The surface that this antibody Fv covers, on a rhodanese-like domain-containing protein from the Asgard group, comprises the end of a helix, the loop and strand that follow it, and neighbouring loops.

The target sequence is: MSWLIEIISREDLWSKIEKGDKFKLLDVRDTPDYKREHIVGALHVLIAKMDKKNLKKLLSEDDLIITYSKDVDCPASGIAAVKLQNLGYKNVLRYRGGWQEWKNSNLPTE

The starting design is: VH: QVQLVQSGAEVKKPGASVKVSCKASGYTFTLYYMHWVRQAPGQGLEWMGYINPFSGKTKYNEKFKGKATMTSDTSASTAYMELSSLRSDDTAVYYCARSRLIRPYPLDYWGQGTTVTVSS VL: DIVMTQSPSTLSASVGDRVTITCKASQSISDDLAWYQQKPGKAPKLLISDASSLQSGVPSRFSGSGSGTEFTLTISSLQPDDFATYFCQQNYDSTLTFGQGTKLEIK

Computed backbone of the complex, before any changes:
């Protein structure tokens, strides 16, 4: 049985923000990139530090969780999403377009 | 320091309108929803709705649709709420409060409140 | 809308008492609950987010617990500054709702 990670588009991610939908957004890029600039409201989580203990500080098991990384070619957001599923987080989406697509679209960052 | 400073108290007659302002400082205005919350004298808190200042999109509590109109001016970092066709039971303190654009969002900073009194 | 029901409506207590305020949701809201403190003539102040996460600057005598439909706010040793009205609020749905409030009065 293979695990499929559902992908969310830039448009649908922005629509969730506009509608005030409940979700957690995880930036899995390196710390310097996150600190320099990231998608509005993103939490920083390094894949190497994804374990149940660290994640319980940020996430509930029933949260809708959306991962993103650098750009469309970077596998990190997919790797993070699979790791979250293996840790028991049931509702995980991958924003594959990532930081680069969001930034190029002039959508909110911080 | 994050600060939300609201316009001063208003006394209005039934049938009039009032526009309350909420000027934000100490943070990036377009990165937070701005909510409006009503508190009638001696009563609890009622959520009225919010505006997303980045897009201008709003969500209203059904109870206040047609009564309240929420707008913002991003160049002035200011949110507004207009109440129309005022009645005496619109007498209340009206608060602005912010939350992150992404859920979950508590209302982490509040304005000082604007008292609106509607009397004939 | 998700209805939030607090109990008790009014609570009389003395300095040093342990007090507990409860909040019940009409459906499961996971841990998406906040607690606010409001003193007369003042805006509400956020105390607790995500049912149990204490906001910076809030004294450690405050604690929150619960998930799903039932939540509690506890003050372990009541201080004079704690006499106020307390509100719970769910942020599970994009339509936010508050409990009706609990007034904590000095005995």
């Amino acid at each position: 049985m293979s695990w499929l990670i559902e992908i969310i588009s830039r448009e649908d991610l922005w629509s969730k923000i506009e509608k005030g939908d409940k979700f957690k957004l995880l930036d899995v890029r390196d710390t310097p990139d996150y600190k320099r600039e990231h998608i509005v409201g993103a939490l920083h989580v390094l894949i190497a530090k994804m374990d149940k203990k660290n994640l319980k500080k940020l996430l509930s098991e029933d949260d809708l969780i959306i991962t993103y990384s650098k750009d469309v070619d970077c596998p990190a957001s997919g790797i993070a999403a699979v790791k979250l599923q293996n840790l028991g987080y049931k509702n995980v989406l991958r924003y594959r377009g990532g930081w680069q697509e969001w930034k190029n679209s002039n959508l909110p960052t911080e | 320091q994050v600060q939300l400073v609201q316009s001063g108290a208003e006394v209005k007659k039934p049938g009039a309108s009032v526009k309350v302002s909420c000027k934000a400082s100490g943070y990036t205005f377009t990165l937070y929803y701005m909510h409006w919350v009503r508190q009638a004298p001696g009563q609890g808190l009622e959520w009225m709705g919010y505006i997303n200042p980045f897009s201008g999109k709003t969500k209203y509590n059904e109870k206040f649709k047609g009564k309240a109109t929420m707008t913002s001016d991003t160049s002035a970092s200011t949110a507004y709420m207009e109440l129309s066709s005022l009645r005496s039971d619109d007498t209340a303190v009206y608060y602005c409060a912010r939350s992150r654009l992404i859920r979950p969002y508590p209302l982490d900073y509040w304005g000082q409140g604007t008292t609106v009194t509607v009397s004939s | 809308d998700i209805v939030m029901t607090q109990s008790p409506s009014t609570l009389s207590a003395s300095v040093g008492d342990r007090v507990t305020i409860t909040c019940k949701a009409s459906q499961s809201i996971s841990d998406d609950l906040a607690w606010y403190q409001q003193k007369p003539g003042k805006a509400p102040k956020l105390l607790i987010s995500d049912a149990s996460s204490l906001q910076s600057g809030v004294p450690s005598r405050f604690s929150g617990s619960g998930s799903g439909t039932e939540f509690t706010l506890t003050i372990s040793s009541l201080q004079p500054d704690d006499f106020a009205t307390y509100f719970c609020q769910q942020n599970y749905d994009s339509t936010l709702t508050f409990g009706q409030g609990t007034k904590l009065e000095i005995k």

Numbering runs sequentially along each chain. Antibody residues are marked heavy or light, and all others belong to the target. At the outset, heavy Phe54 lies against Trp14, Leu107 and Pro108, heavy Leu101 and heavy Ile102 meet Ile17, and light Asp32 pairs with Lys22. All structures and binding changes are computed rather than measured, reflecting how a structure prediction model rates each variant's interface.

The first step changes heavy Asn52 to Leu and light Ser30 to Lys. The asparagine only grazes Trp14 and Glu18, as the serine does Lys22 and Ser60. The predicted effect is strongly positive, and the variant becomes the current lead. The leucine packs against Trp14 and Glu18, while the lysine rests on Ser60 and forms salt bridges with Asp62 and Asp63. Better nonpolar contact, charge complementarity or both may be responsible.

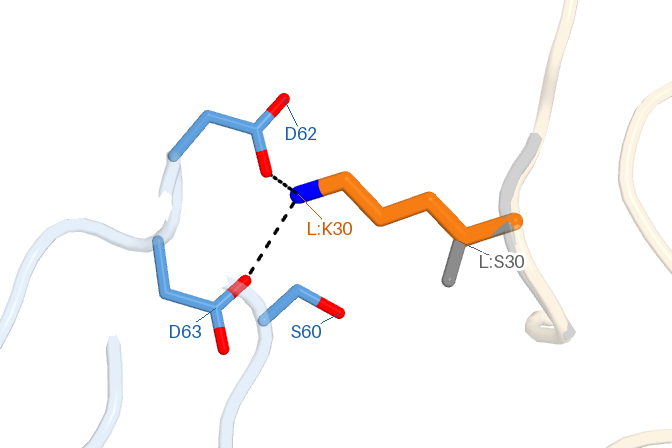
Light Ser30 to Lys near Ser60, Asp62 and Asp63, with the old binder laid onto the new pose (old side chain gray, new orange, target blue). Here and below, any dashes link polar atoms that lie close in one sampled model; the text counts only contacts that most of the models share.

Heavy Arg103, which lies on Lys24 and Leu43 and hydrogen-bonds to the Gly41 backbone, next becomes Trp, while heavy Pro104, against Lys22, becomes Ser. Predicted binding is essentially unchanged, and the lead stays. Tryptophan reproduces the arginine's contacts, suggesting that the charge is dispensable, and serine only brushes Lys22.

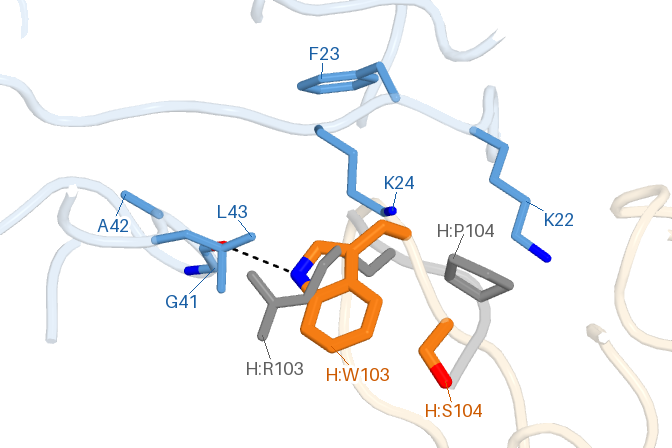
Heavy Arg103 to Trp and heavy Pro104 to Ser, near Lys22, Lys24, Gly41 and Leu43.

Another step pairs heavy Arg103 to Asn with heavy Ile102 to Leu, where the isoleucine touches Ile17, Phe23, Val40 and Gly41. The variant is inferior by the score. Leucine keeps most of that packing, but asparagine gives up Lys24, Leu43 and Gly41, perhaps for lack of reach.

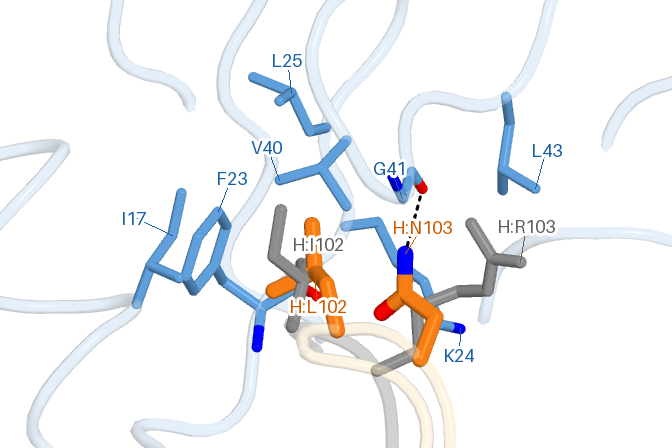
Heavy Ile102 to Leu and heavy Arg103 to Asn, near Ile17, Phe23 and Lys24.

Heavy Phe54 to His alters the ring covering Trp14, Leu107 and Pro108, and light Asn91 to Ser alters a residue without steady contact. This design is predicted to bind much worse. Histidine retains only Trp14, serine gains nothing, and heavy Tyr50 loses its backbone hydrogen bonds to Glu18, Lys19 and Gly20. A smaller, more polar ring probably suits this hydrophobic patch poorly.

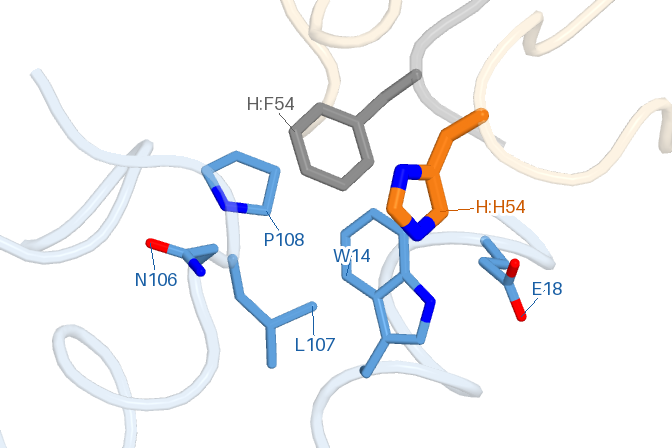
Heavy Phe54 to His, beside Trp14, Leu107 and Pro108.

Heavy Leu31, resting on Pro108, is then changed to His, together with heavy Ile102 to Leu beside Ile17 and Phe23. The pair is superior by the score and enters the current lead. Histidine stays on Pro108, and the new leucine exchanges Val40 for Leu25. Its branching may fit better there, although neither substitution is tested alone.

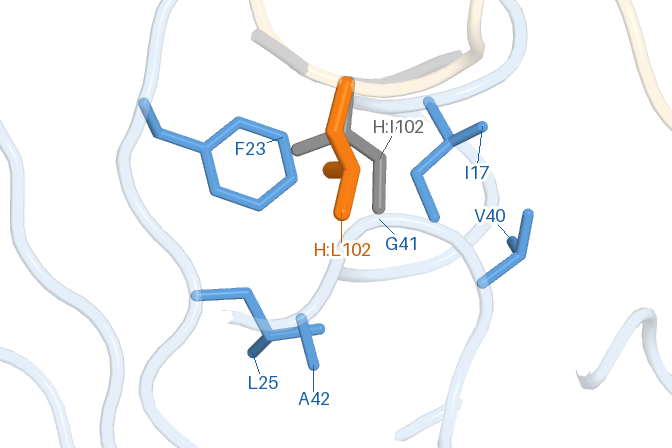
Heavy Ile102 to Leu, among Ile17, Phe23, Leu25 and Val40.

Heavy Phe54 to Asn revisits the Trp14 patch, while light Lys30 to Arg replaces the partner of Asp62. The predicted effect is negative. Asparagine loses Leu107 and Pro108, and arginine bridges Asp62 and Asp63 but approaches the like-charged Lys22. Lost packing and repulsion could both contribute.

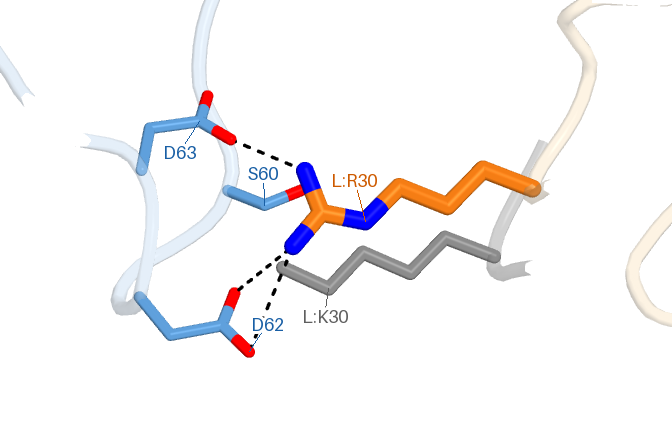
Light Lys30 to Arg, near Ser60, Asp62 and Asp63.

The next step returns heavy His31, on Pro108, to Leu and changes heavy Pro104, which skims Gly20, to Arg. By the model, the result is less likely to bind. Leucine shifts to Val40, and arginine packs against Gly20 and bonds to its backbone. These contacts do not clearly explain the decline.

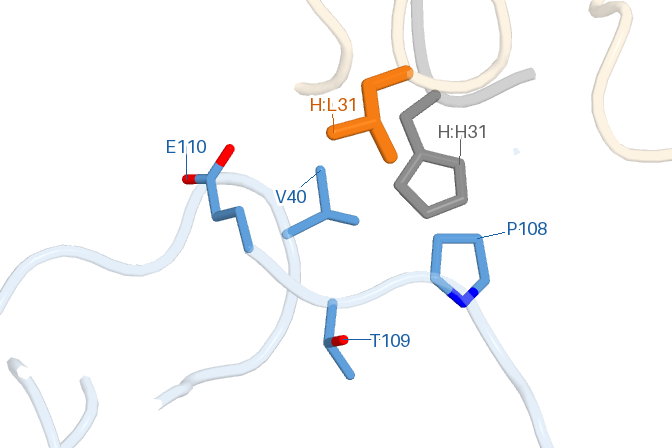
Heavy His31 to Leu, near Val40 and Pro108.

Heavy Leu102, seated against Ile17, Phe23, Leu25 and Gly41, becomes Tyr, and heavy Arg103, alongside Lys24, becomes Val. Together they are predicted to destabilize the complex. Tyrosine keeps the leucine's contacts and adds packing and a backbone hydrogen bond at Val40, whereas valine leaves Lys24 and scarcely reaches Phe23. The shorter side chain, or the ring's bulk, may outweigh those gains.

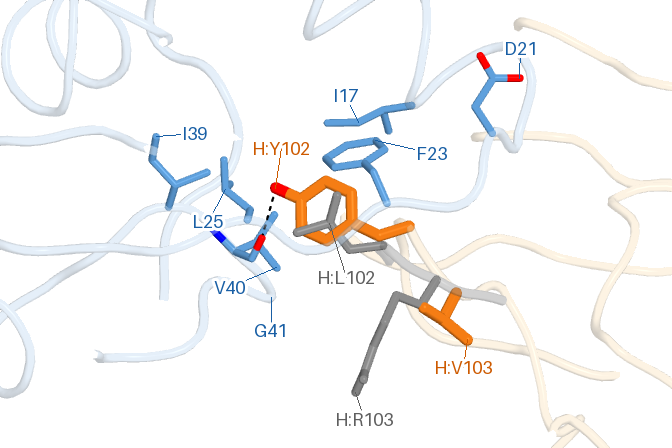
Heavy Leu102 to Tyr and heavy Arg103 to Val, near Ile17, Phe23 and Val40.

Heavy Leu52 to Ile comes with heavy Ser55 to Met. The leucine covers Trp14 and Glu18, and the serine hydrogen-bonds to Glu18. The variant is far inferior by the score. The model cannot place it reliably, so any explanation is tentative, but methionine has no hydroxyl to offer Glu18.

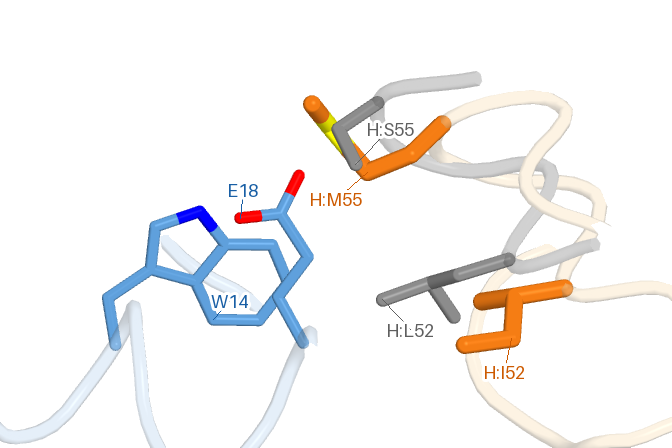
Heavy Ser55 to Met and heavy Leu52 to Ile, with Trp14 and Glu18.

Heavy Ser55 to Trp and light Lys30 to His replace the partners of Glu18 and Asp62, respectively. The predicted effect is strongly negative. Again the pose is uncertain. Tryptophan may be too large for the serine's place, and histidine, being mostly neutral, is a poor stand-in for lysine.

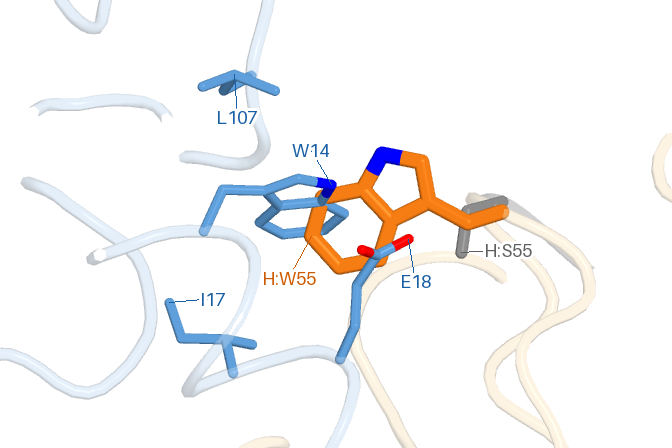
Heavy Ser55 to Trp near Trp14 and Glu18, with the variant laid onto the earlier design's pose.

Heavy Phe54, spanning Trp14, Leu107 and Pro108, now becomes Val, and heavy Lys59, in glancing contact with Lys19, becomes Tyr. The model finds this design much less likely to bind. Valine reaches only Trp14, and tyrosine finds no steady partner. As with histidine and asparagine, uncovering Leu107 and Pro108 is a plausible cost.

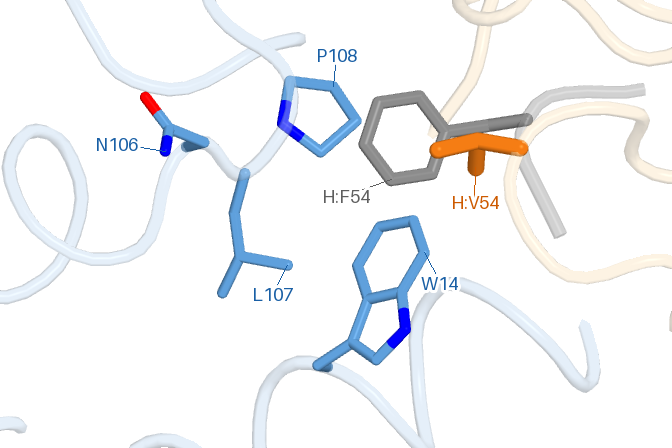
Heavy Phe54 to Val, beside Trp14, Leu107 and Pro108.

Heavy Tyr105, which has no lasting target contact, is changed alone to Arg. The substitution is predicted to destabilize the complex greatly. Arginine lies against Gly20 and bonds to its backbone, while heavy Tyr50 loses its bonds to Glu18 and Gly20. The newcomer may be displacing a more useful interaction.

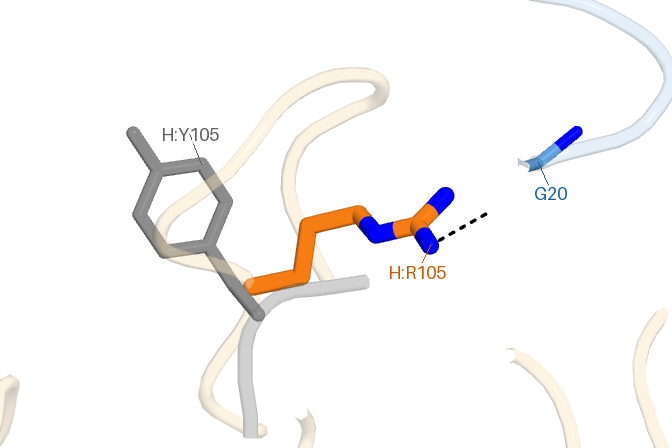
Heavy Tyr105 to Arg, beside Gly20.

Heavy Leu102 to Ser, in the Ile17, Phe23 and Leu25 cluster, is combined with light Tyr92 to Asp, where the tyrosine leans on Lys22. The variant is predicted to bind far worse. Aspartate forms a salt bridge with Lys22, but serine merely brushes Gly41, and heavy Tyr50 loses its backbone bonds. The new charge pair apparently cannot repay the lost packing and hydrogen bonding.

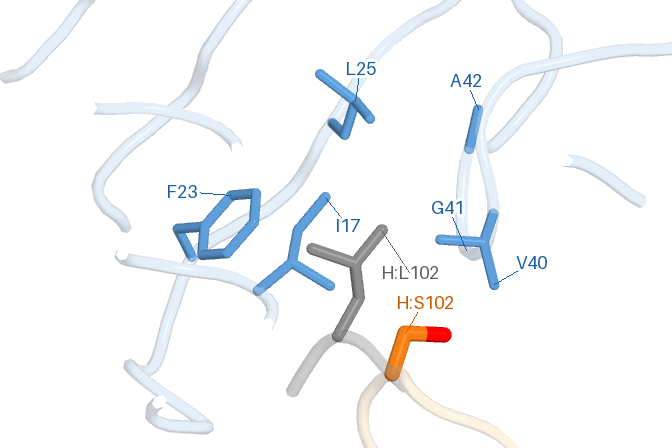
Heavy Leu102 to Ser, among Ile17, Phe23, Leu25 and Gly41.

Heavy Pro106 to Leu changes another residue without steady target contact. The predicted effect is positive, and this becomes the current lead. Leucine also stays off the target, yet heavy Tyr33 now packs against Ile17, heavy Pro104 settles on Gly20, and heavy Lys59 bonds to the Lys19 backbone. Heavy Arg100 loses its salt bridge with Glu110. The benefit is probably indirect, as removing a proline lets the loop adjust.

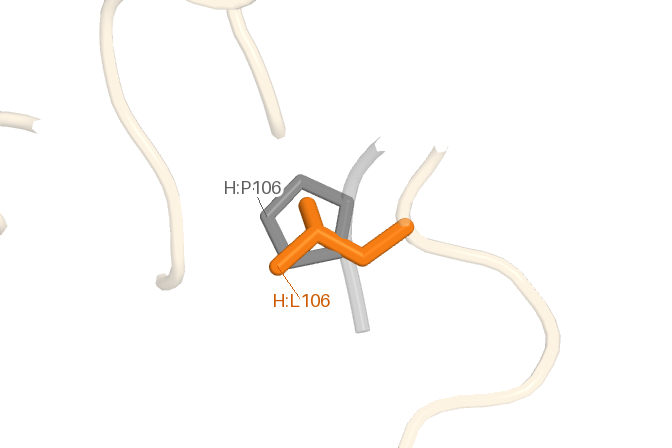
Heavy Pro106 to Leu, with no target residue close enough to draw.

Heavy Leu52, on Trp14 and Glu18, becomes Ile, while heavy Leu102, on Ile17, Phe23, Leu25 and Gly41, becomes Phe. By the score, the pair is markedly inferior. Both positions keep their partners and phenylalanine adds Val40, so the contacts leave the loss unexplained.

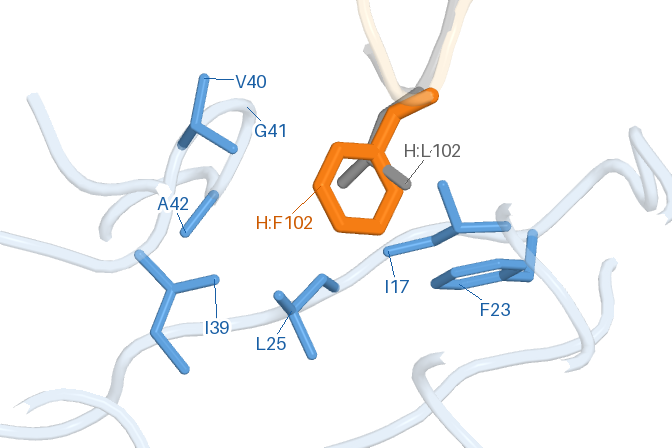
Heavy Leu102 to Phe, among Ile17, Phe23, Leu25 and Val40.

Heavy Tyr105, which in the current lead covers Gly20 and bonds to its backbone, becomes His, and light Lys30, paired with Asp62, becomes Asp. The design is predicted to bind worse. Histidine hardly reaches Gly20, aspartate has no steady partner, and light Asn91 loses hydrogen bonds to Lys22. Reversing the charge beside an acidic site is a likely cost, though the smaller ring may matter too.

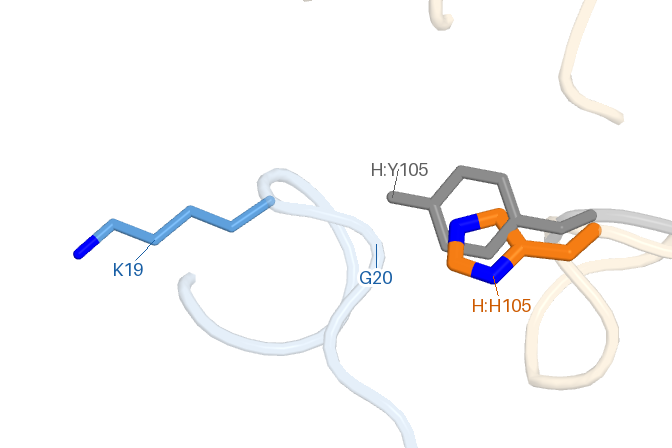
Heavy Tyr105 to His, near Lys19 and Gly20.

The best design overall carries heavy Leu31 to His, heavy Asn52 to Leu, heavy Ile102 to Leu, heavy Pro106 to Leu and light Ser30 to Lys. Its interface is confidently modelled, and it is predicted to bind far better than the start.

Its sequence is: VH: QVQLVQSGAEVKKPGASVKVSCKASGYTFTHYYMHWVRQAPGQGLEWMGYILPFSGKTKYNEKFKGKATMTSDTSASTAYMELSSLRSDDTAVYYCARSRLLRPYLLDYWGQGTTVTVSS VL: DIVMTQSPSTLSASVGDRVTITCKASQSIKDDLAWYQQKPGKAPKLLISDASSLQSGVPSRFSGSGSGTEFTLTISSLQPDDFATYFCQQNYDSTLTFGQGTKLEIK

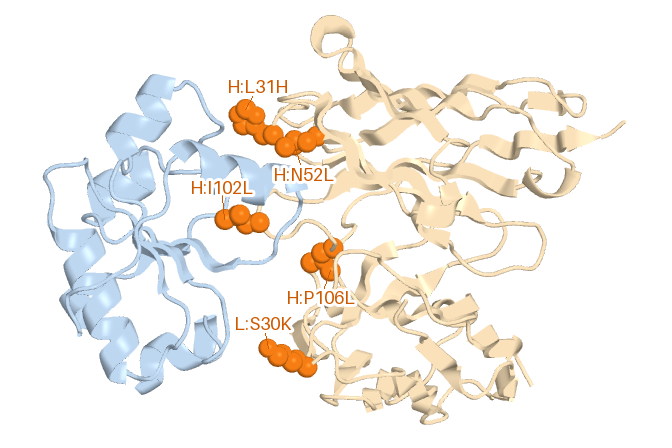
The whole final complex, with the target pale blue, the binder pale orange and side chains that differ from the start as orange spheres.

For this target, the predictions favor fitted hydrophobic side chains: heavy Phe54 across Trp14, Leu107 and Pro108, heavy Leu52 beside it, and heavy Leu101 and heavy Leu102 around Ile17. Around these they favor hydrogen bonds from heavy Tyr50 to the backbone of Glu18 through Gly20, a small hydroxyl at heavy 55 for Glu18, and lysine at light 30 facing Asp62. Away from the contact surface, leucine is preferred to proline at heavy 106.

The predictions disfavor arginine at heavy 105. Less certainly, because the substitutions come in pairs, they also disfavor smaller residues at heavy 54 or 103, isoleucine at heavy 52, bulk at heavy 55, serine or aromatic rings at heavy 102, and an acid at light 30.